# A minibinder against a Cysteiniphilum Orf3-like protein

The starting design is a 91-residue helical minibinder that lays its helices 1 and 4 against a plasmid pRiA4b Orf3-like domain-containing protein from Cysteiniphilum. Every structure and binding effect described here is predicted by computation, not measured.

Target: MSEIWNIKIQVLDSYKKCEVKSTMTLEELCPFILKIFKFDNDHLHEFYMGKRTSRPYGDNVIKFKSHQESEITLDHLFPNDEQLNLFLHFDFGDSWIFRVMKYKKDATYNSRAKYPRVVSSVGENPMQYPEYEDDVY

Starting design: SIRERKREVRRAVIAVYRADHEAERAGHEGAREILDAVIAQLAESDMPEIAEIAREVRERLEAGASVEEAFEELKRRLYALLDRLDDELRQ

Folding the sequences together gives this model.
């Protein structure tokens, strides 16, 4: 039986606490992240691991190939001795970075709940395609 | 303008990432061919900083860098350029 984990998914100052199966794959995680932040899945993406401040193009990040995403699960990545975070780099032009962390305390399984799910949100979702005032003037 | 230059760098970044994704699925000869094509595309850029990055990465390849190293260098250099342009906009 898969454990249910508490994870935090953050983009800019907005974050959500989610309950997910520990066996959720990276292939499943990307569309979930985009859905809960109300982003259209209309661009390429890449997952990487690094320290909290790591950039997708910096040194010392561990990148995952797209073909690996169906095989890699959260319980392959967490916990890790380096205390690395998982990142989703979505839209290589606009460079949206979602940071994924596992909370230490696991969730209590709820047979009436559907997983994965959002259990709390802090901050407003950013707009994927904002309008700028200088564009109208 | 700085905004026009940012758009050019973003196009270059997208082109490099698309090429890299295509190269993942190609064999050894295919991956090099894809990389050479995107380098040639960037070398034709009207923005001299992009063209210089492309030329320098081509030199790294001729000196023995791997296809993977070249793709990562392109990404790193182009994002650094984008960061500098972002800083200019804030001033």
């Amino acid at each position: 039986m898969s454990e249910i984990w508490n994870i935090k998914i953050q983009v800019l100052d907005s974050y959500k606490k989610c309950e997910v199966k520990s066996t959720m794959t990276l292939e499943e995680l990307c569309p979930f992240i985009l859905k809960i932040f109300k982003f259209d899945n209309d661009h390429l993406h890449e997952f990487y691991m690094g320290k909290r401040t790591s950039r997708p193009y910096g040194d010392n990040v561990i990148k995952f190939k797209s073909h690996q995403e169906s095989e890699i699960t959260l319980d392959h990545l967490f916990p890790n001795d380096e205390q690395l975070n998982l990142f989703l780099h979505f839209d290589f032009g606009d460079s949206w970075i979602f940071r994924v962390m596992k909370y230490k305390k696991d969730a209590t399984y709820n047979s009436r709940a559907k997983y994965p799910r959002v259990v709390s949100s802090v901050g407003e979702n950013p707009m994927q395609y904002p309008e700028y005032e200088d564009d109208v003037y | 303008s700085i905004r026009e230059r940012k758009r050019e760098v973003r196009r270059a970044v997208i082109a490099v990432y698309r090429a890299d994704h295509e190269a993942e699925r190609a064999g050894h000869e295919g991956a090099r061919e894809i990389l050479d094509a995107v380098i040639a595309q960037l070398a034709e850029s009207d923005m001299p900083e992009i063209a210089e990055i492309a030329r320098e990465v081509r030199e790294r390849l001729e000196a023995g860098a791997s296809v993977e190293e070249a793709f990562e260098e392109l990404k790193r250099r182009l994002y650094a350029l984008l960061d500098r342009l972002d800083d200019e906009l804030r001033q």

On helix 1, V13 and Y17 rest against F92 in a target loop, while R10 and I14 cover the neighboring G93. Farther along, H21 meets the target's L44, and E24 reaches its K65 and S66. On helix 4, Y79 lies against the target's Y57 and H89, flanked by salt bridges from E72 to target K63 and from D83 to target R55.

Each trial makes a substitution in the parent sequence, meaning the best design so far, and is compared with it.

## Helix 1 along the target's L44, K65 and F92

Trial 1 makes H21E, and predicted binding is reduced. The histidine lies against the target's L44, whereas the glutamate variant has no reliable placement on the target. A negative charge may be a poor match for this nonpolar neighbor.

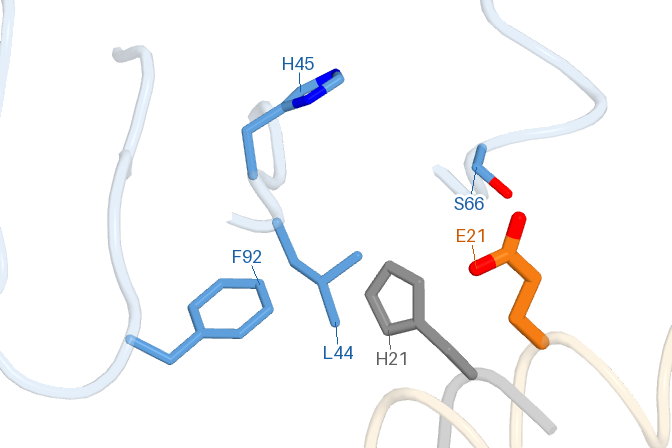
H21E near target L44, H45, S66 and F92, with the old side chain in gray, the new one in orange and target residues in blue. The close-ups each come from a single predicted structure, whose polar contacts are dashed; the text goes by what most predictions agree on, which may be fewer bonds.

In trial 2, H21M gives a large predicted gain. The contact at this position moves from the target's L44 to its F92, and binder R10 gains a salt bridge with target D94. Methionine is flexible and nonpolar, so it plausibly fits against the aromatic ring better than histidine or glutamate can. H21M enters the parent sequence.

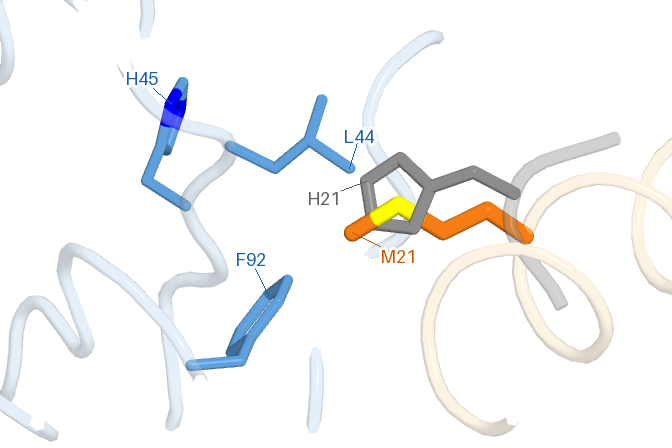
H21M with target L44, H45 and F92.

V13A, in trial 3, scores far below the parent sequence. Valine touches the target's F92, and with alanine the model cannot settle on a binding mode. A lone methyl group probably leaves a gap beside the ring.

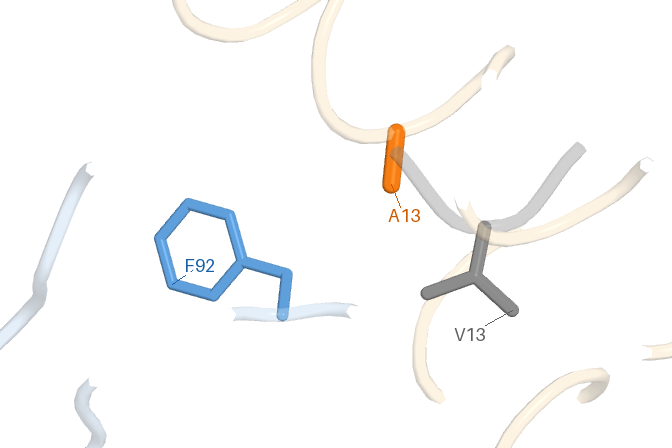
V13A beside target F92.

Trial 4 tests E24W, which is predicted to weaken binding greatly. The glutamate lies along the target's K65, but the tryptophan variant yields no trustworthy complex. The large, rigid indole may be too bulky for this polar edge of the site.

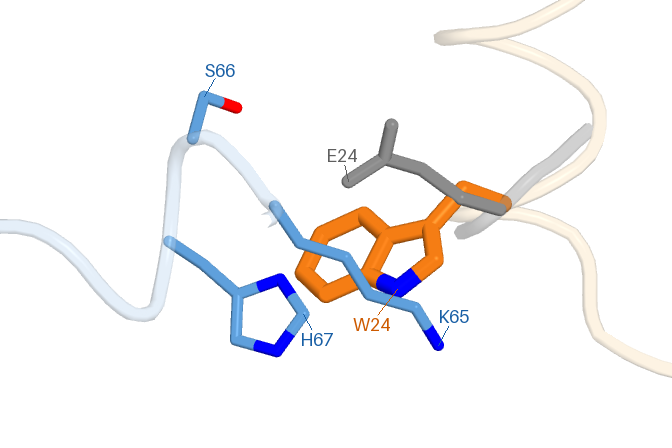
E24W, with the variant laid onto the earlier design's pose, near target K65, S66 and H67.

With V13L in trial 5, the design is much less likely to bind, by the model. Although larger than valine, leucine only grazes the target's F92. Binder Y17 now touches target H89, while binder Y79 stops resting against that histidine and gains a hydrogen bond to target S95. With both a smaller and a larger residue faring badly, valine's compact, branched shape seems to be what fits.

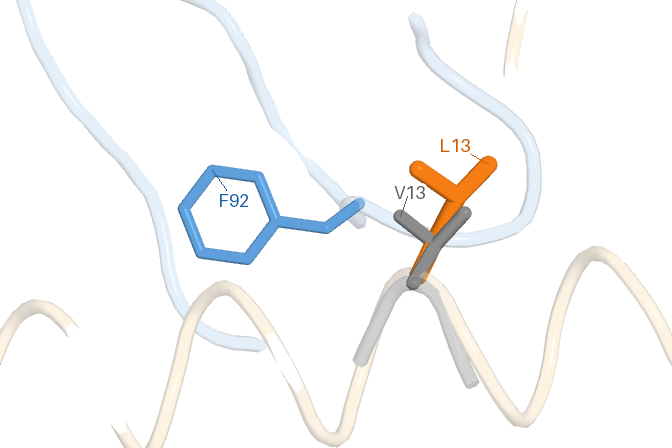
V13L next to target F92.

Trial 6, Y17F, brings a predicted loss. Phenylalanine keeps the contact with the target's F92 and adds its H89, and binder Y79 comes to touch target S95. The contacts do not explain the loss, since the missing hydroxyl has no evident hydrogen-bond partner on the target.

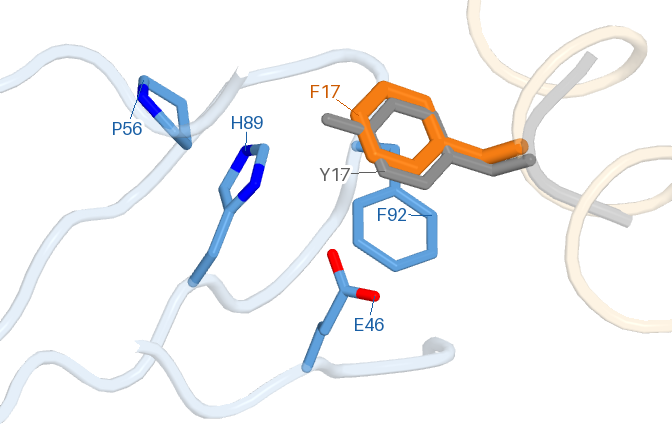
Y17F among target E46, P56, H89 and F92.

R10W follows in trial 7, and predicted binding is sharply reduced. Arginine covers the target's G93 and pairs with its D94. Tryptophan cannot make that salt bridge, and the binder adopts a different pose, with W10 against the target's F64, I72, H76 and L77. These largely hydrophobic contacts apparently do not make up for the original arrangement.

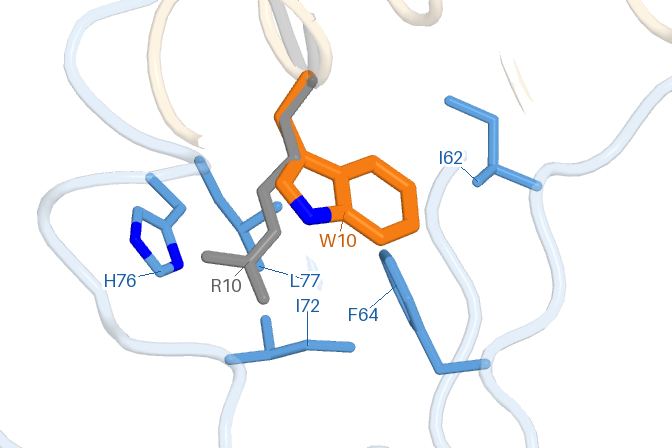
R10W, with the old binder laid onto the new pose, near target I62, F64, I72, H76 and L77.

## The rim beside the target's L44

Trial 8 introduces R18E, and predicted binding is improved. Both arginine and glutamate only brush the target's L44, so direct contacts do not account for the gain. The charge reversal might act through longer-range electrostatics or through the binder's own helix. R18E is carried forward.

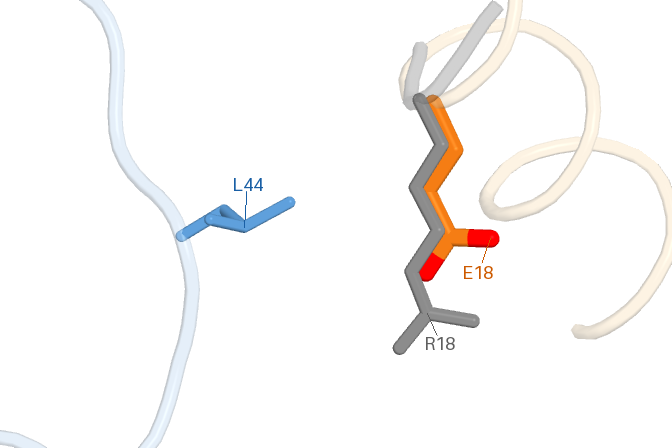
R18E near target L44.

E18M, in trial 9, scores far below the new parent sequence. Methionine has the same marginal contact with the target's L44, which again explains little. Glutamate outscores both a positive and a neutral residue, suggesting that the negative charge itself is useful here.

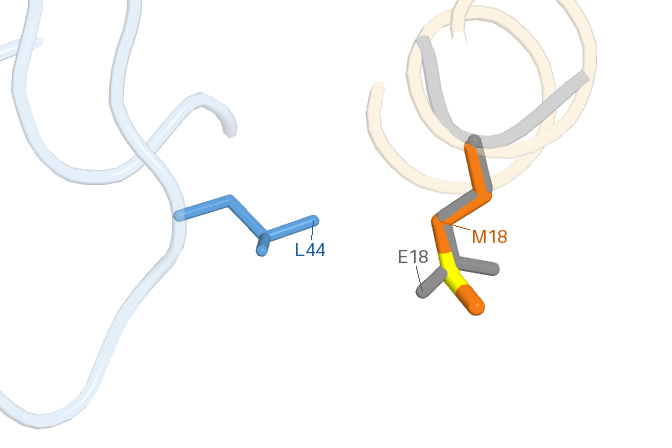
E18M near target L44.

## Contacts with the target's K63, D94 and D134

In trial 10, K75L on helix 4 causes a large predicted loss. The lysine lies against the target's Y57 and close to the like charge of its K63. Leucine removes that possible repulsion, yet the model no longer docks the binder with confidence. Lysine's long chain and charged tip may suit the tyrosine ring better than a shorter, branched group.

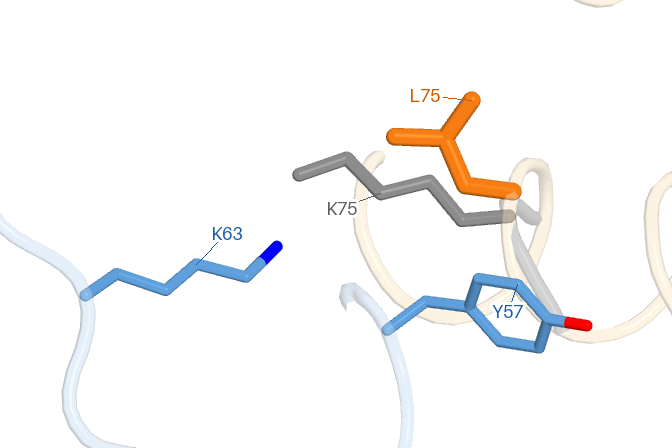
K75L with target Y57 and K63.

Trial 11 returns to helix 1 with R10K, which is predicted to strengthen binding. Lysine preserves both the contact with the target's G93 and the salt bridge to its D94. Meanwhile the target's F92 gains contact with binder I14 and loses it with V13. The slimmer side chain may let the helix settle differently while keeping the charge that tryptophan lacks. R10K joins the parent sequence.

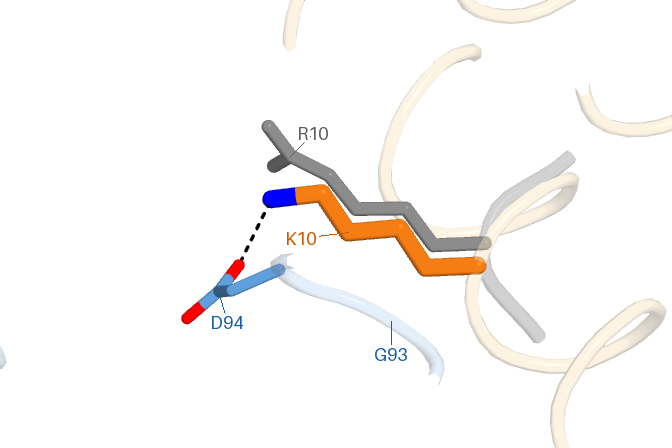
R10K with target G93 and D94.

R3M, in trial 12, leaves predicted binding essentially unchanged. Near the start of helix 1, R3 in the parent sequence touches the target's Y132 and forms a salt bridge with its D134. Methionine makes no lasting contact with the target, so those interactions seem to contribute little. The substitution is not kept.

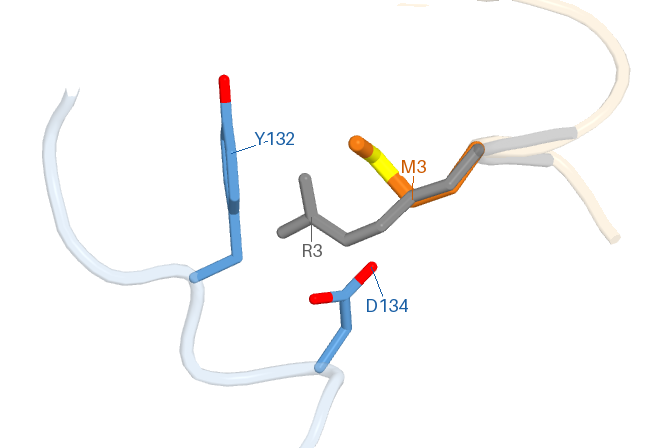
R3M near target Y132 and D134.

Trial 13 tries R3H, which scores about level with the parent sequence. Histidine also gives up the target's Y132 and D134 without finding a stable partner. A salt bridge at the periphery, where water competes for both charges, may be worth little. R3 stays.

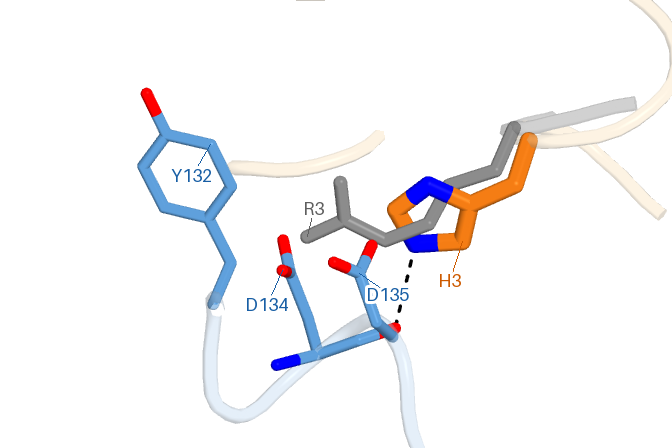
R3H near target Y132, D134 and D135.

## Helix 4 and the far end of helix 1

Y79E, in trial 14, is predicted to weaken binding severely. The tyrosine nestles against the target's Y57 and H89 and hydrogen-bonds to H89 and the backbone of F92. With glutamate, no dependable pose emerges. It probably cannot replace either the ring's surface or the reach of the hydrogen-donating hydroxyl.

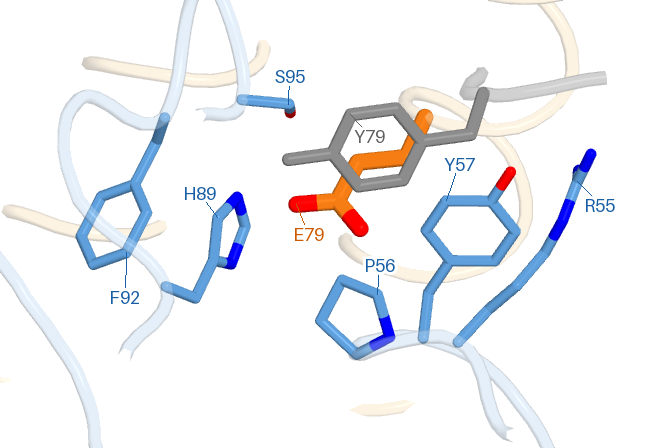
Y79E among target R55, P56, Y57, H89, F92 and S95.

Trial 15 makes D83E, with no real change in predicted binding. Either acid forms the salt bridge with the target's R55, whose flexible side chain can presumably accommodate the extra length. Binder E24 also ceases to sit near the like-charged target E46, to no evident benefit. D83 is retained.

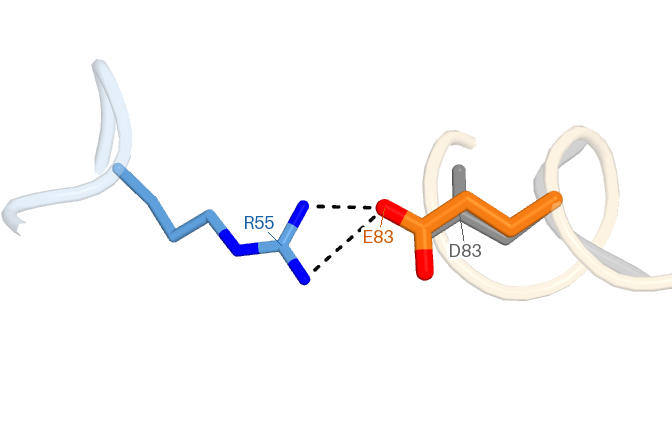
D83E with target R55.

In trial 16, E72K makes the design far less likely to bind, by the model. Glutamate pairs with the target's K63 and accepts a hydrogen bond from the backbone of its G58, whereas lysine only skims target Y57, G58 and D59. Binder D20 takes up a salt bridge with K63, but binder K75 loses target Y57 and binder Y79 loses its hydrogen bond to H89. The acid therefore seems to hold helix 4 in position.

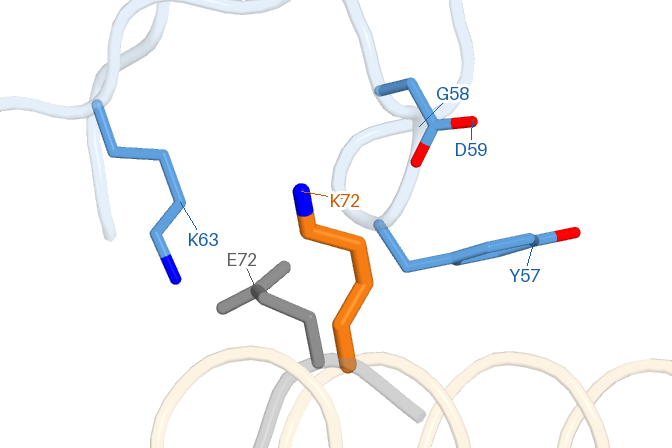
E72K near target Y57, G58, D59 and K63.

With E24S in trial 17, predicted binding is about the same. Serine still touches the target's K65 and removes the like-charge approach to its E46. Given the tryptophan result, this position appears sensitive to bulk but indifferent to losing its charge. The parent sequence keeps E24.

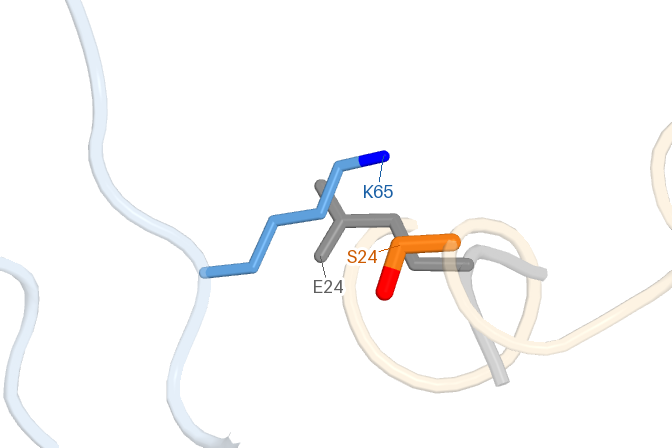
E24S beside target K65.

## What the target wants from a binder

The best design carries R10K+R18E+H21M. It scores far above the starting design, and its interface is predicted with confidence.

Final design: SIRERKREVKRAVIAVYEADMEAERAGHEGAREILDAVIAQLAESDMPEIAEIAREVRERLEAGASVEEAFEELKRRLYALLDRLDDELRQ

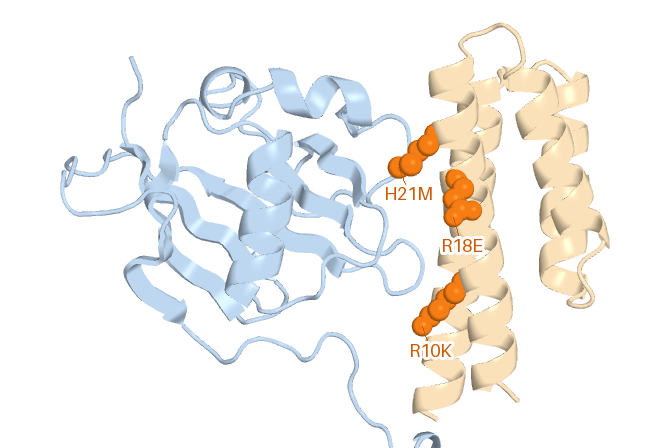
The whole final complex, with the target in pale blue, the binder in pale orange and the side chains that differ from the start as orange spheres.

On helix 1, the predictions favor a close hydrophobic fit around the target's F92, supplied by I14, Y17 and M21. Position 21 does best with flexible, nonpolar methionine, and position 17 prefers tyrosine to phenylalanine. Valine outscores alanine and leucine at 13, although both comparisons precede R10K, after which V13 no longer touches F92. Position 10 calls for a positive charge facing the target's D94, preferably lysine. Glutamate is favored at 18 despite making almost no contact.

On helix 4, the predictions favor tyrosine at 79 against the target's Y57 and H89, an acid at 72 facing its K63 and G58, and lysine at 75 beside its Y57. There is more freedom at the edges: position 83 accepts either acid, 24 accepts serine, and 3 can give up its salt bridge.

The changes to avoid, according to the model, are tryptophan at 10 or 24, glutamate at 21 or 79, methionine at 18, leucine at 75 and a charge reversal at 72.